# Nanobody designs against the molecular chaperone Tir

Target, the molecular chaperone Tir from Verrucomicrobiota (possibly a single domain of it): METLKQYLATLKNTLGLDKLELNDDNQTYLLFDDIILVQITYKDDDSVELLAKLGVVDADNEALYQRIMEANLFWNGTEGAILSMDPVSQSIELVRRELMPDIPDYKFFEKRIESFVNVAEHWIKTIAEESGSEANAAVGMQI

Starting nanobody, with residues numbered sequentially along each chain: EVQLVESGGGLVQAGGSLRLSCVASGIKKVMIAQAWYRQPPGNERDWVATILEGQIRYADSVKGRFTVSRDNAKNTLYLQMNSLEPEDTATYYCWDYESQIWGQGTLVTVSS

Structure prediction before any mutation:
Amino acid sequence: METLKQYLATLKNTLGLDKLELNDDNQTYLLFDDIILVQITYKDDDSVELLAKLGVVDADNEALYQRIMEANLFWNGTEGAILSMDPVSQSIELVRRELMPDIPDYKFFEKRIESFVNVAEHWIKTIAEESGSEANAAVGMQI
Amino acid sequence: EVQLVESGGGLVQAGGSLRLSCVASGIKKVMIAQAWYRQPPGNERDWVATILEGQIRYADSVKGRFTVSRDNAKNTLYLQMNSLEPEDTATYYCWDYESQIWGQGTLVTVSS
Repeated sequence: METLKQYLATLKNTLGLDKLELNDDNQTYLLFDDIILVQITYKDDDSVELLAKLGVVDADNEALYQRIMEANLFWNGTEGAILSMDPVSQSIELVRRELMPDIPDYKFFEKRIESFVNVAEHWIKTIAEESGSEANAAVGMQI
Repeated sequence: EVQLVESGGGLVQAGGSLRLSCVASGIKKVMIAQAWYRQPPGNERDWVATILEGQIRYADSVKGRFTVSRDNAKNTLYLQMNSLEPEDTATYYCWDYESQIWGQGTLVTVSS
């Protein structure tokens, strides 16, 4: 936990933010380009979890779900994250979990955030274009 | 289930003011990030403003005229719109980043 707190303090300064601190649920949030909300969670096993919600995809959109499954194969479309679906909302989520020892310094942590955001941005645009949902299209147009 | 309900829209003369509300229900703990969007008649939905944990950003077209605030105890997001112009005529939507849900919208009409 203390290592993650130190990385977040450095990231806050690098990004010019007023605040970036873990709350009572061991979570904090970043918003990129006013669109990409990244949740950062510290877990009891000394891991950090990154989560972003990418848009809603109807359960019958077989082609888009196939592309999502293909992107997860060997992380070729996710750069070490995974694409999943929340069955309640049908929102596609990008998730990456990593043990803190596997992030040896701040520079690696910063690269993890950058990689995750870039992948999230790509998939927000892809979902906006291919889901057929006007709600997703409105959000994706802002990128 | 999360639900968002906008209210406070109506007809107002140019130069007037309105205050929109967005009440969230089904939120288990804390509203984190929310936005206001608007859709002018016959046009696409445009970003207006975003709030993340007390940090607020505005589209250039509304800066200085619109103010966002939030009451976490009431799970309510507000949009105070001042110095309204006919170009502000639109259906206004709130958006919750975590649930990925839109409200149904509230119509604002600004007459000259």

All structures here are computed, so every effect on binding is a prediction rather than a measurement.

## 1. I32A/L52N

Predicted binding is weaker with I32A/L52N than with the starting nanobody, which remains the baseline. In the binder's CDR1, A32 still touches target Y29, and in CDR2, N52 still meets target L31. The partners are unchanged, but alanine offers less nonpolar surface than isoleucine, and asparagine sets a polar amide against a leucine. Either could account for the loss, and a new contact between binder Q55 and target L17 does not offset it.

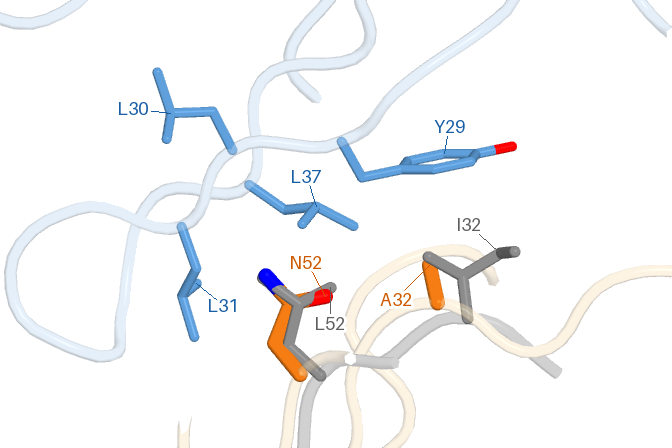
L52N and I32A near target Y29, L30, L31 and L37, with old side chains in gray, new ones in orange and target residues in blue. These views use one predicted model apiece and draw its polar contacts as dashes; the description keeps to bonds found in a majority of the models.

## 2. E98Q/Q100W

The CDR3 pair E98Q/Q100W is predicted to be beneficial and becomes the baseline. Binder Q100 lay against target K53 and hydrogen-bonded to the backbone of G55. W100 spreads across target K53, L54, G55, V56 and V139, and forms a hydrogen bond with N136. Binder position 98 loses its backbone hydrogen bond to target K53, and the new glutamine only grazes Y29, L37 and K53. The broad indole ring is the likelier source of the gain, although the pairing leaves that unproven.

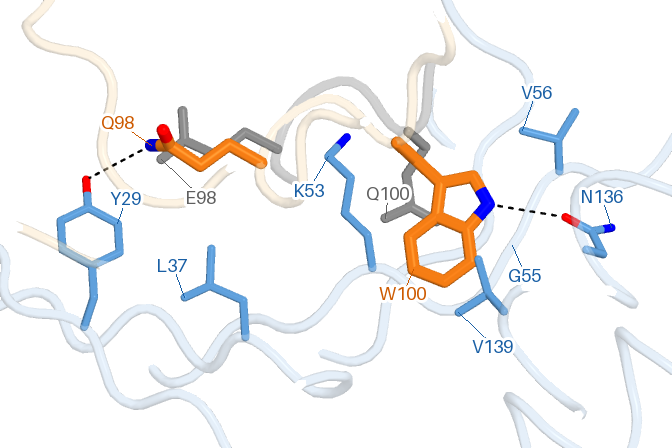
Q100W and E98Q with target Y29, L37, K53, G55, V56, N136 and V139.

## 3. W100Y

W100Y gives a poorer predicted binder, so tryptophan stays. The tyrosine keeps contact with target K53, L54, G55 and V139, but no longer reaches V56, and it trades the hydrogen bond to N136 for one to the backbone of L54. An aromatic ring alone is apparently not enough here. The larger indole probably covers this surface more completely.

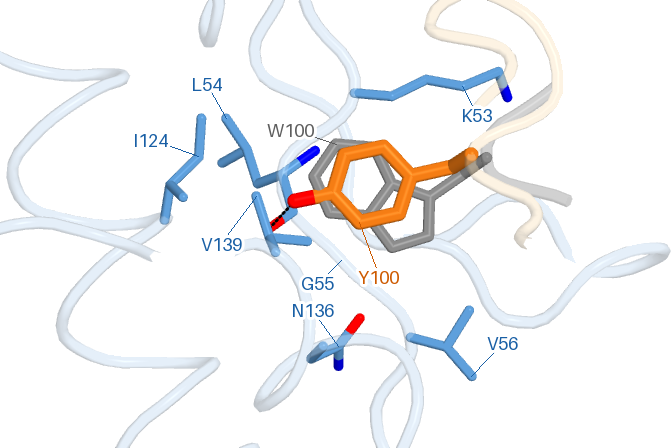
W100Y with target K53, L54, G55, V56, I124, N136 and V139.

## 4. L52F

With L52F in CDR2, predicted binding is stronger, and the mutation joins the baseline. In the preceding baseline, the leucine only skims target Y29, L31 and L37. Phenylalanine settles against all of them and L30 too, suggesting that this hydrophobic patch has room for a large, flat side chain.

Elsewhere, binder Y37 gains a hydrogen bond to target Q142, and binder A33 loses contact with target L37. Binder W100 switches its hydrogen bond from target N136 to the backbone of K53, so the N136 bond seems dispensable.

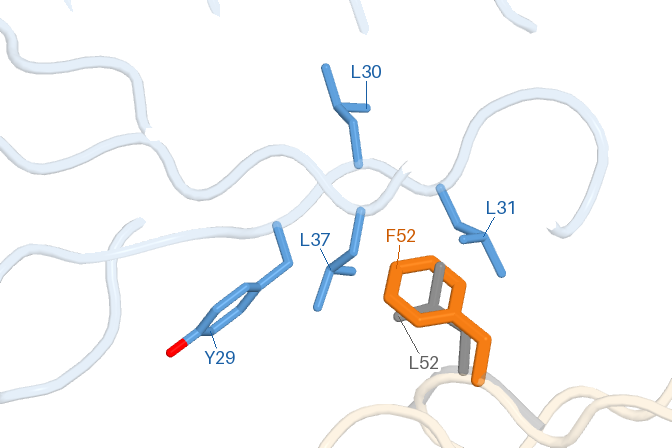
L52F with target Y29, L30, L31 and L37.

## 5. A33V/Q55E

A33V/Q55E is predicted to be strongly deleterious and is discarded. In CDR1, V33 presses against target L37, which the alanine only brushed. In CDR2, Q55 had a faint contact with target D18, while E55 has no lasting partner. The binder's framework also shifts: W95 and W102 gain contacts, but Y37 loses target Q142 and R45 loses target A138. The branched valine may crowd the interface, or the glutamate may be repelled by D18. This design cannot separate the two.

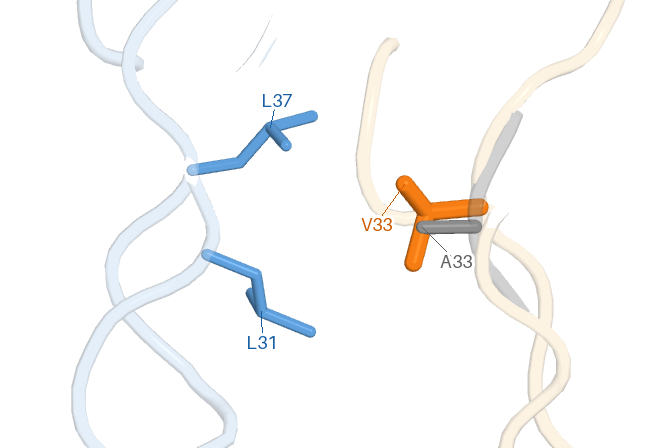
A33V with target L31 and L37.

## 6. F52P

F52P makes predicted binding much weaker, and the baseline keeps F52. Where the aromatic ring covered target Y29, L30, L31 and L37, proline makes only glancing contact with L31. Binder Y37 also loses target A138. Uncovering the hydrophobic patch is a plausible cause, and proline's constrained backbone may distort CDR2 as well.

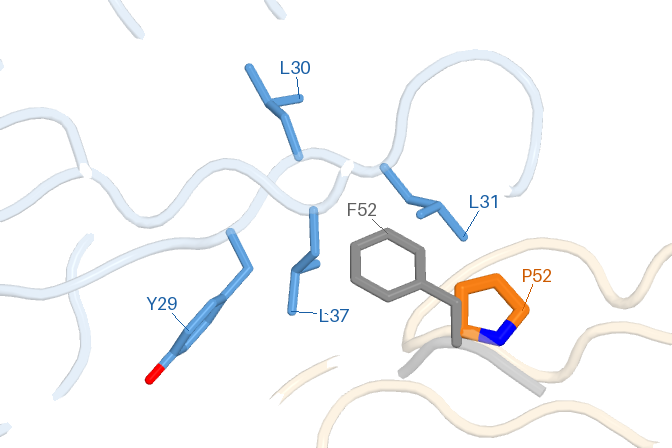
F52P with target Y29, L30, L31 and L37.

## 7. I32L/Y97A

The I32L/Y97A design is inferior by the score and is not kept. Binder L32 touches target Y29, as the isoleucine did. The larger change is in CDR3, where Y97 lay against target L31, D34, I35 and L37 and hydrogen-bonded to the D34 backbone. A97 retains only L37.

Binder T50 takes over bonding to that backbone and E44 meets target M141, while binder Y37 loses target Q142. The lost nonpolar contact at position 97 probably matters most, though I32L may contribute.

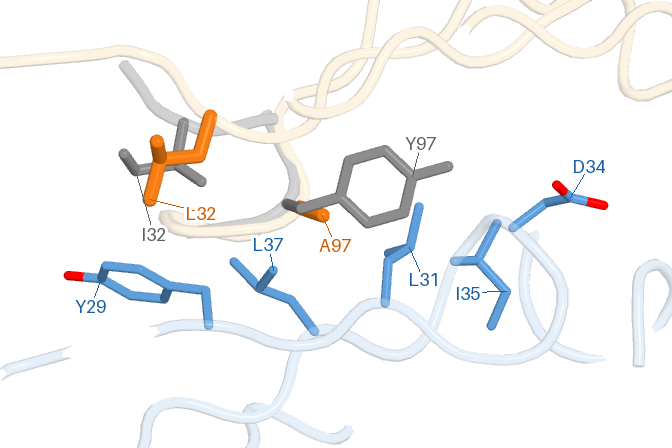
Y97A and I32L with target Y29, L31, D34, I35 and L37.

## 8. W100E

Predicted binding weakens with W100E, leaving the baseline unchanged. Glutamate stays against target K53 and forms hydrogen bonds to S91 and the G55 backbone, but gives up the indole's packing with L54, G55 and V139. Binder Q98 also gains a backbone hydrogen bond to target K53. These polar interactions do not compensate. Together with the tyrosine result, this suggests that broad coverage matters more at position 100 than extra hydrogen bonds.

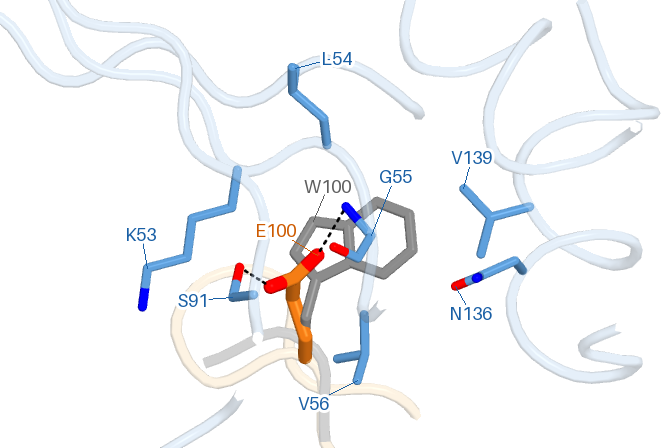
W100E with target K53, L54, G55, V56, S91, N136 and V139.

## 9. K29R/Y97F

K29R/Y97F yields a poorer predicted binder, and neither mutation is carried forward. In CDR1, K29 was only marginally in contact with target Q27, and R29 finds no stable partner. Binder F97 keeps the tyrosine's contacts with target L31, D34, I35 and L37, but has no hydroxyl to bond to the D34 backbone. A ring that sits beside this polar group without bonding to it may be unfavorable, although the arginine's effect is not isolated.

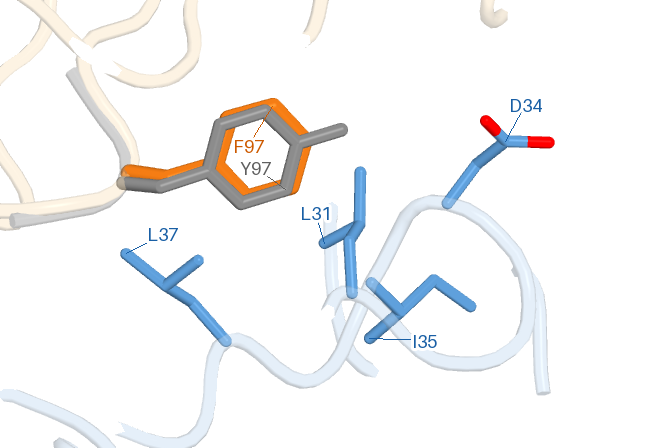
Y97F with target L31, D34, I35 and L37.

## 10. F52N/S99R

F52N/S99R is far inferior by the score, so the baseline stands. Binder N52 holds on to target L31 but loses Y29, L30 and L37. In CDR3, R99 stays at the fringe of target K53, much as the serine did. Binder Y37 loses its contact with target A138 and its hydrogen bond to Q142. The missing aromatic ring is the most evident explanation, though a positive charge near K53 could add to the penalty.

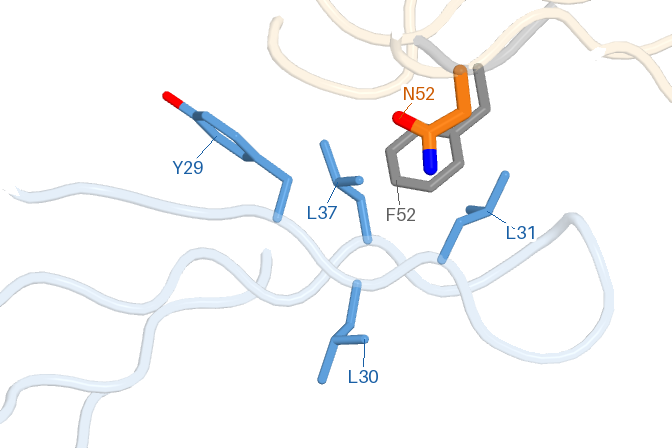
F52N with target Y29, L30, L31 and L37.

## 11. F52N/Y97A

Combining F52N with Y97A is predicted to be strongly deleterious, and both are dropped. The binder's two rings shared target L31 and L37, with F52 extending to Y29 and L30, and Y97 to D34 and I35. Now N52 touches only L31 and A97 only L37. Binder I32 and A33 pick up contacts with these leucines, and T50 bonds to the target D34 backbone. These smaller neighbors seem unable to replace the lost hydrophobic surface.

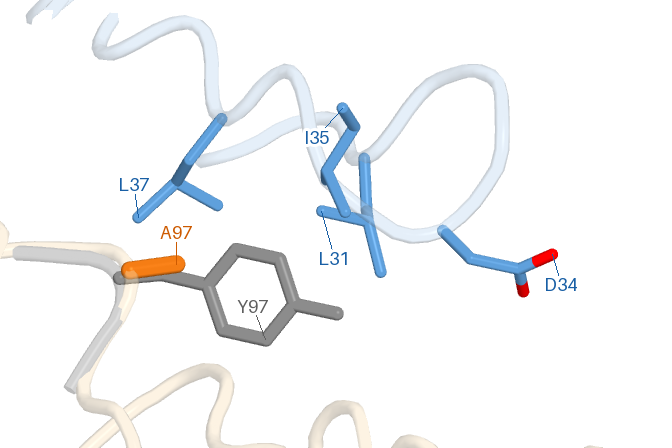
Y97A with target L31, D34, I35 and L37.

## 12. Q55N/Y97L

Q55N/Y97L gives a better predicted binder and becomes the baseline. Binder N55 has no persistent contact, whereas the glutamine grazed target D18. Binder L97 keeps target I35 and L37, but gives up L31, D34 and the backbone hydrogen bond. Binder T50 now supplies that bond, while A33 meets target L37 and E44 meets target M141. Binder Y37 loses target Q142, and W102 loses target A138.

Leucine may be a useful compromise: like alanine it leaves room for T50, yet it still reaches target I35. That is an inference, and Q55N could share the credit.

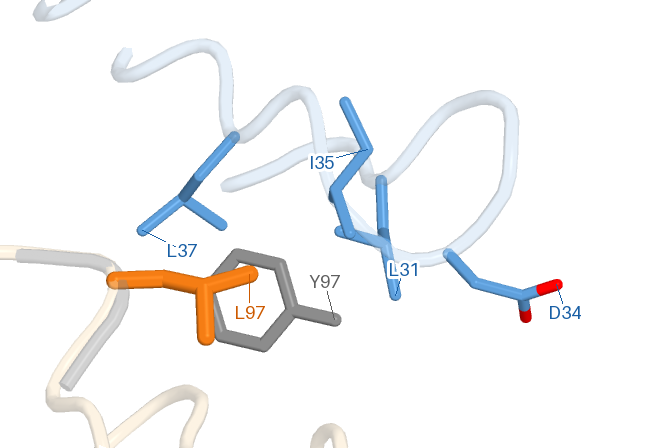
Y97L with target L31, D34, I35 and L37.

## 13. T50P

Predicted binding is much weaker with T50P in CDR2, so threonine is retained. Proline still touches target D34 but cannot donate a hydrogen bond to its backbone. Binder W47 and R57 also lose their packing against D34, and W102 loses target V139. Both the missing bond and a change in local backbone shape could loosen the hold on the D34 loop.

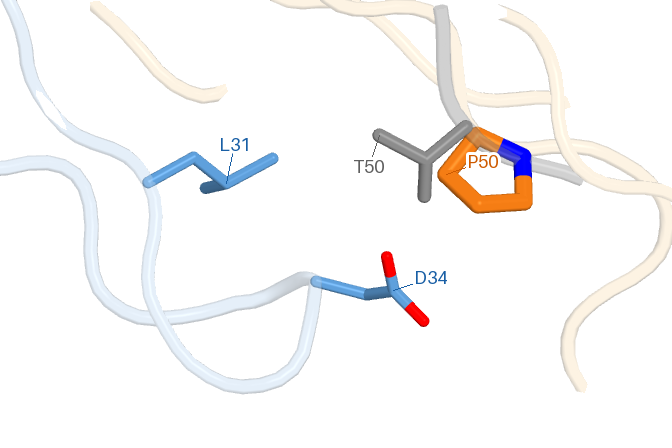
T50P with target L31 and D34.

## 14. F52V

F52V produces a far poorer predicted binder and is set aside. Valine keeps target L31 and L37 but falls short of Y29 and L30. Binder T50 gains contact with target L31, while Q98 loses target L37 and W102 loses target V139. Because valine is nonpolar too, hydrophobicity alone seems insufficient at position 52. The results with leucine, asparagine and proline likewise point to the reach of the phenyl ring.

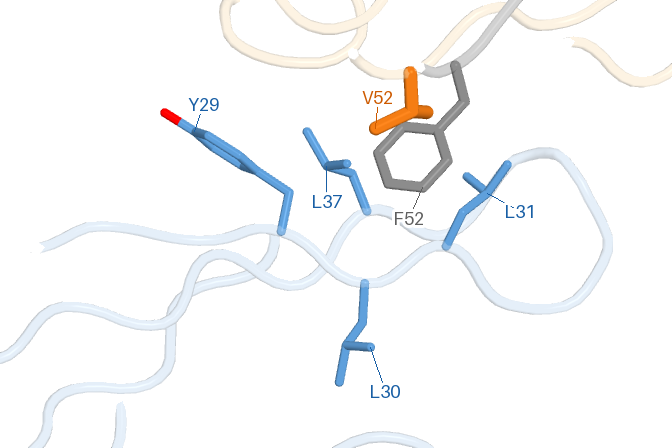
F52V with target Y29, L30, L31 and L37.

## 15. L97F/S99V

The CDR3 pair L97F/S99V is predicted to be highly deleterious, and the baseline keeps L97 and S99. Binder F97 adds target L31 and D34 to the leucine's contacts with I35 and L37, while V99, like serine, hardly reaches target K53. However, binder T50 loses its hydrogen bond to the target D34 backbone, binder Q39 loses its bond to target E134, and binder Y37 loses target A138.

As in design 9, phenylalanine appears to occupy the space beside D34 without supplying a bond. The valine may also affect the loop's shape, so the blame remains shared.

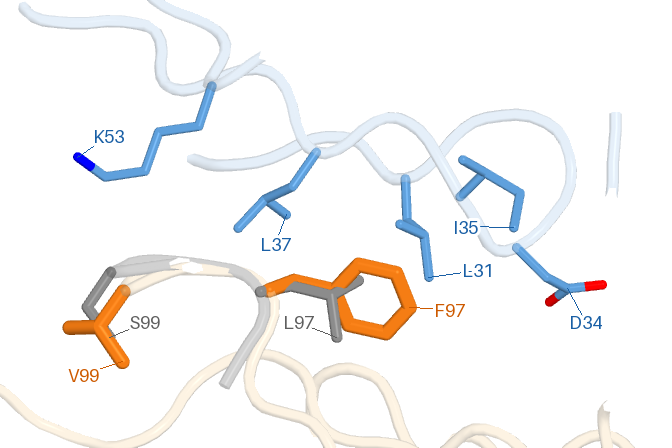
L97F and S99V with target L31, D34, I35, L37 and K53.

## 16. A33M

A33M in CDR1 sharply weakens predicted binding and is not adopted. Methionine adds target L31 to the alanine's contact with L37. Meanwhile, binder W47 and T50 both lose contact with target D34, including the threonine's backbone hydrogen bond. The longer side chain probably crowds its neighbors away from that loop. The valine in design 5 is consistent with limited room here, though it came with another mutation.

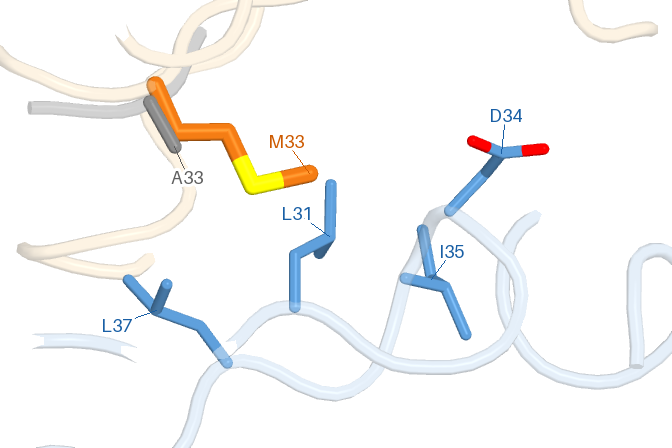
A33M with target L31, D34, I35 and L37.

## The final design and what the target favors

The best design overall is design 12, carrying L52F/Q55N/Y97L/E98Q/Q100W. It is a far better predicted binder than the starting nanobody, and its interface is modeled with confidence.

Final sequence: EVQLVESGGGLVQAGGSLRLSCVASGIKKVMIAQAWYRQPPGNERDWVATIFEGNIRYADSVKGRFTVSRDNAKNTLYLQMNSLEPEDTATYYCWDLQSWIWGQGTLVTVSS

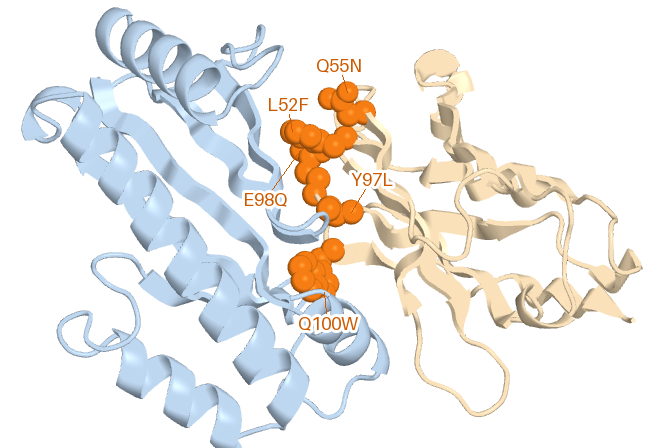
The whole final complex, with the target in pale blue, the binder in pale orange and side chains that differ from the start as orange spheres.

The predictions favor large aromatic side chains at two binder positions: F52 across target Y29, L30, L31 and L37, and W100 across target K53, L54, G55 and V139. Single mutations support both choices, and every smaller alternative fares worse.

Near the target D34 loop, the models favor a more compact fit. Binder A33 stays small, L97 meets target I35 and L37, and T50 hydrogen-bonds to the D34 backbone, while binder R57 forms a salt bridge with the D34 side chain. The support for L97, Q98 and N55 comes only from paired mutations.

The final model also has binder I32 and Q98 against target Y29, and a salt bridge from binder K29 to target D25. Binder Y37, Q39, E44, R45, W47, W95 and W102 engage the target's helical stretch from E134 to Q142, though their individual contributions are untested.

The predictions argue against shrinking position 52 or 100, enlarging position 33, placing proline at 50 or 52 and, less certainly, using alanine or phenylalanine at 97. Added contacts appear to help when they cover the target's hydrophobic patches without displacing the binder's hold on the D34 loop.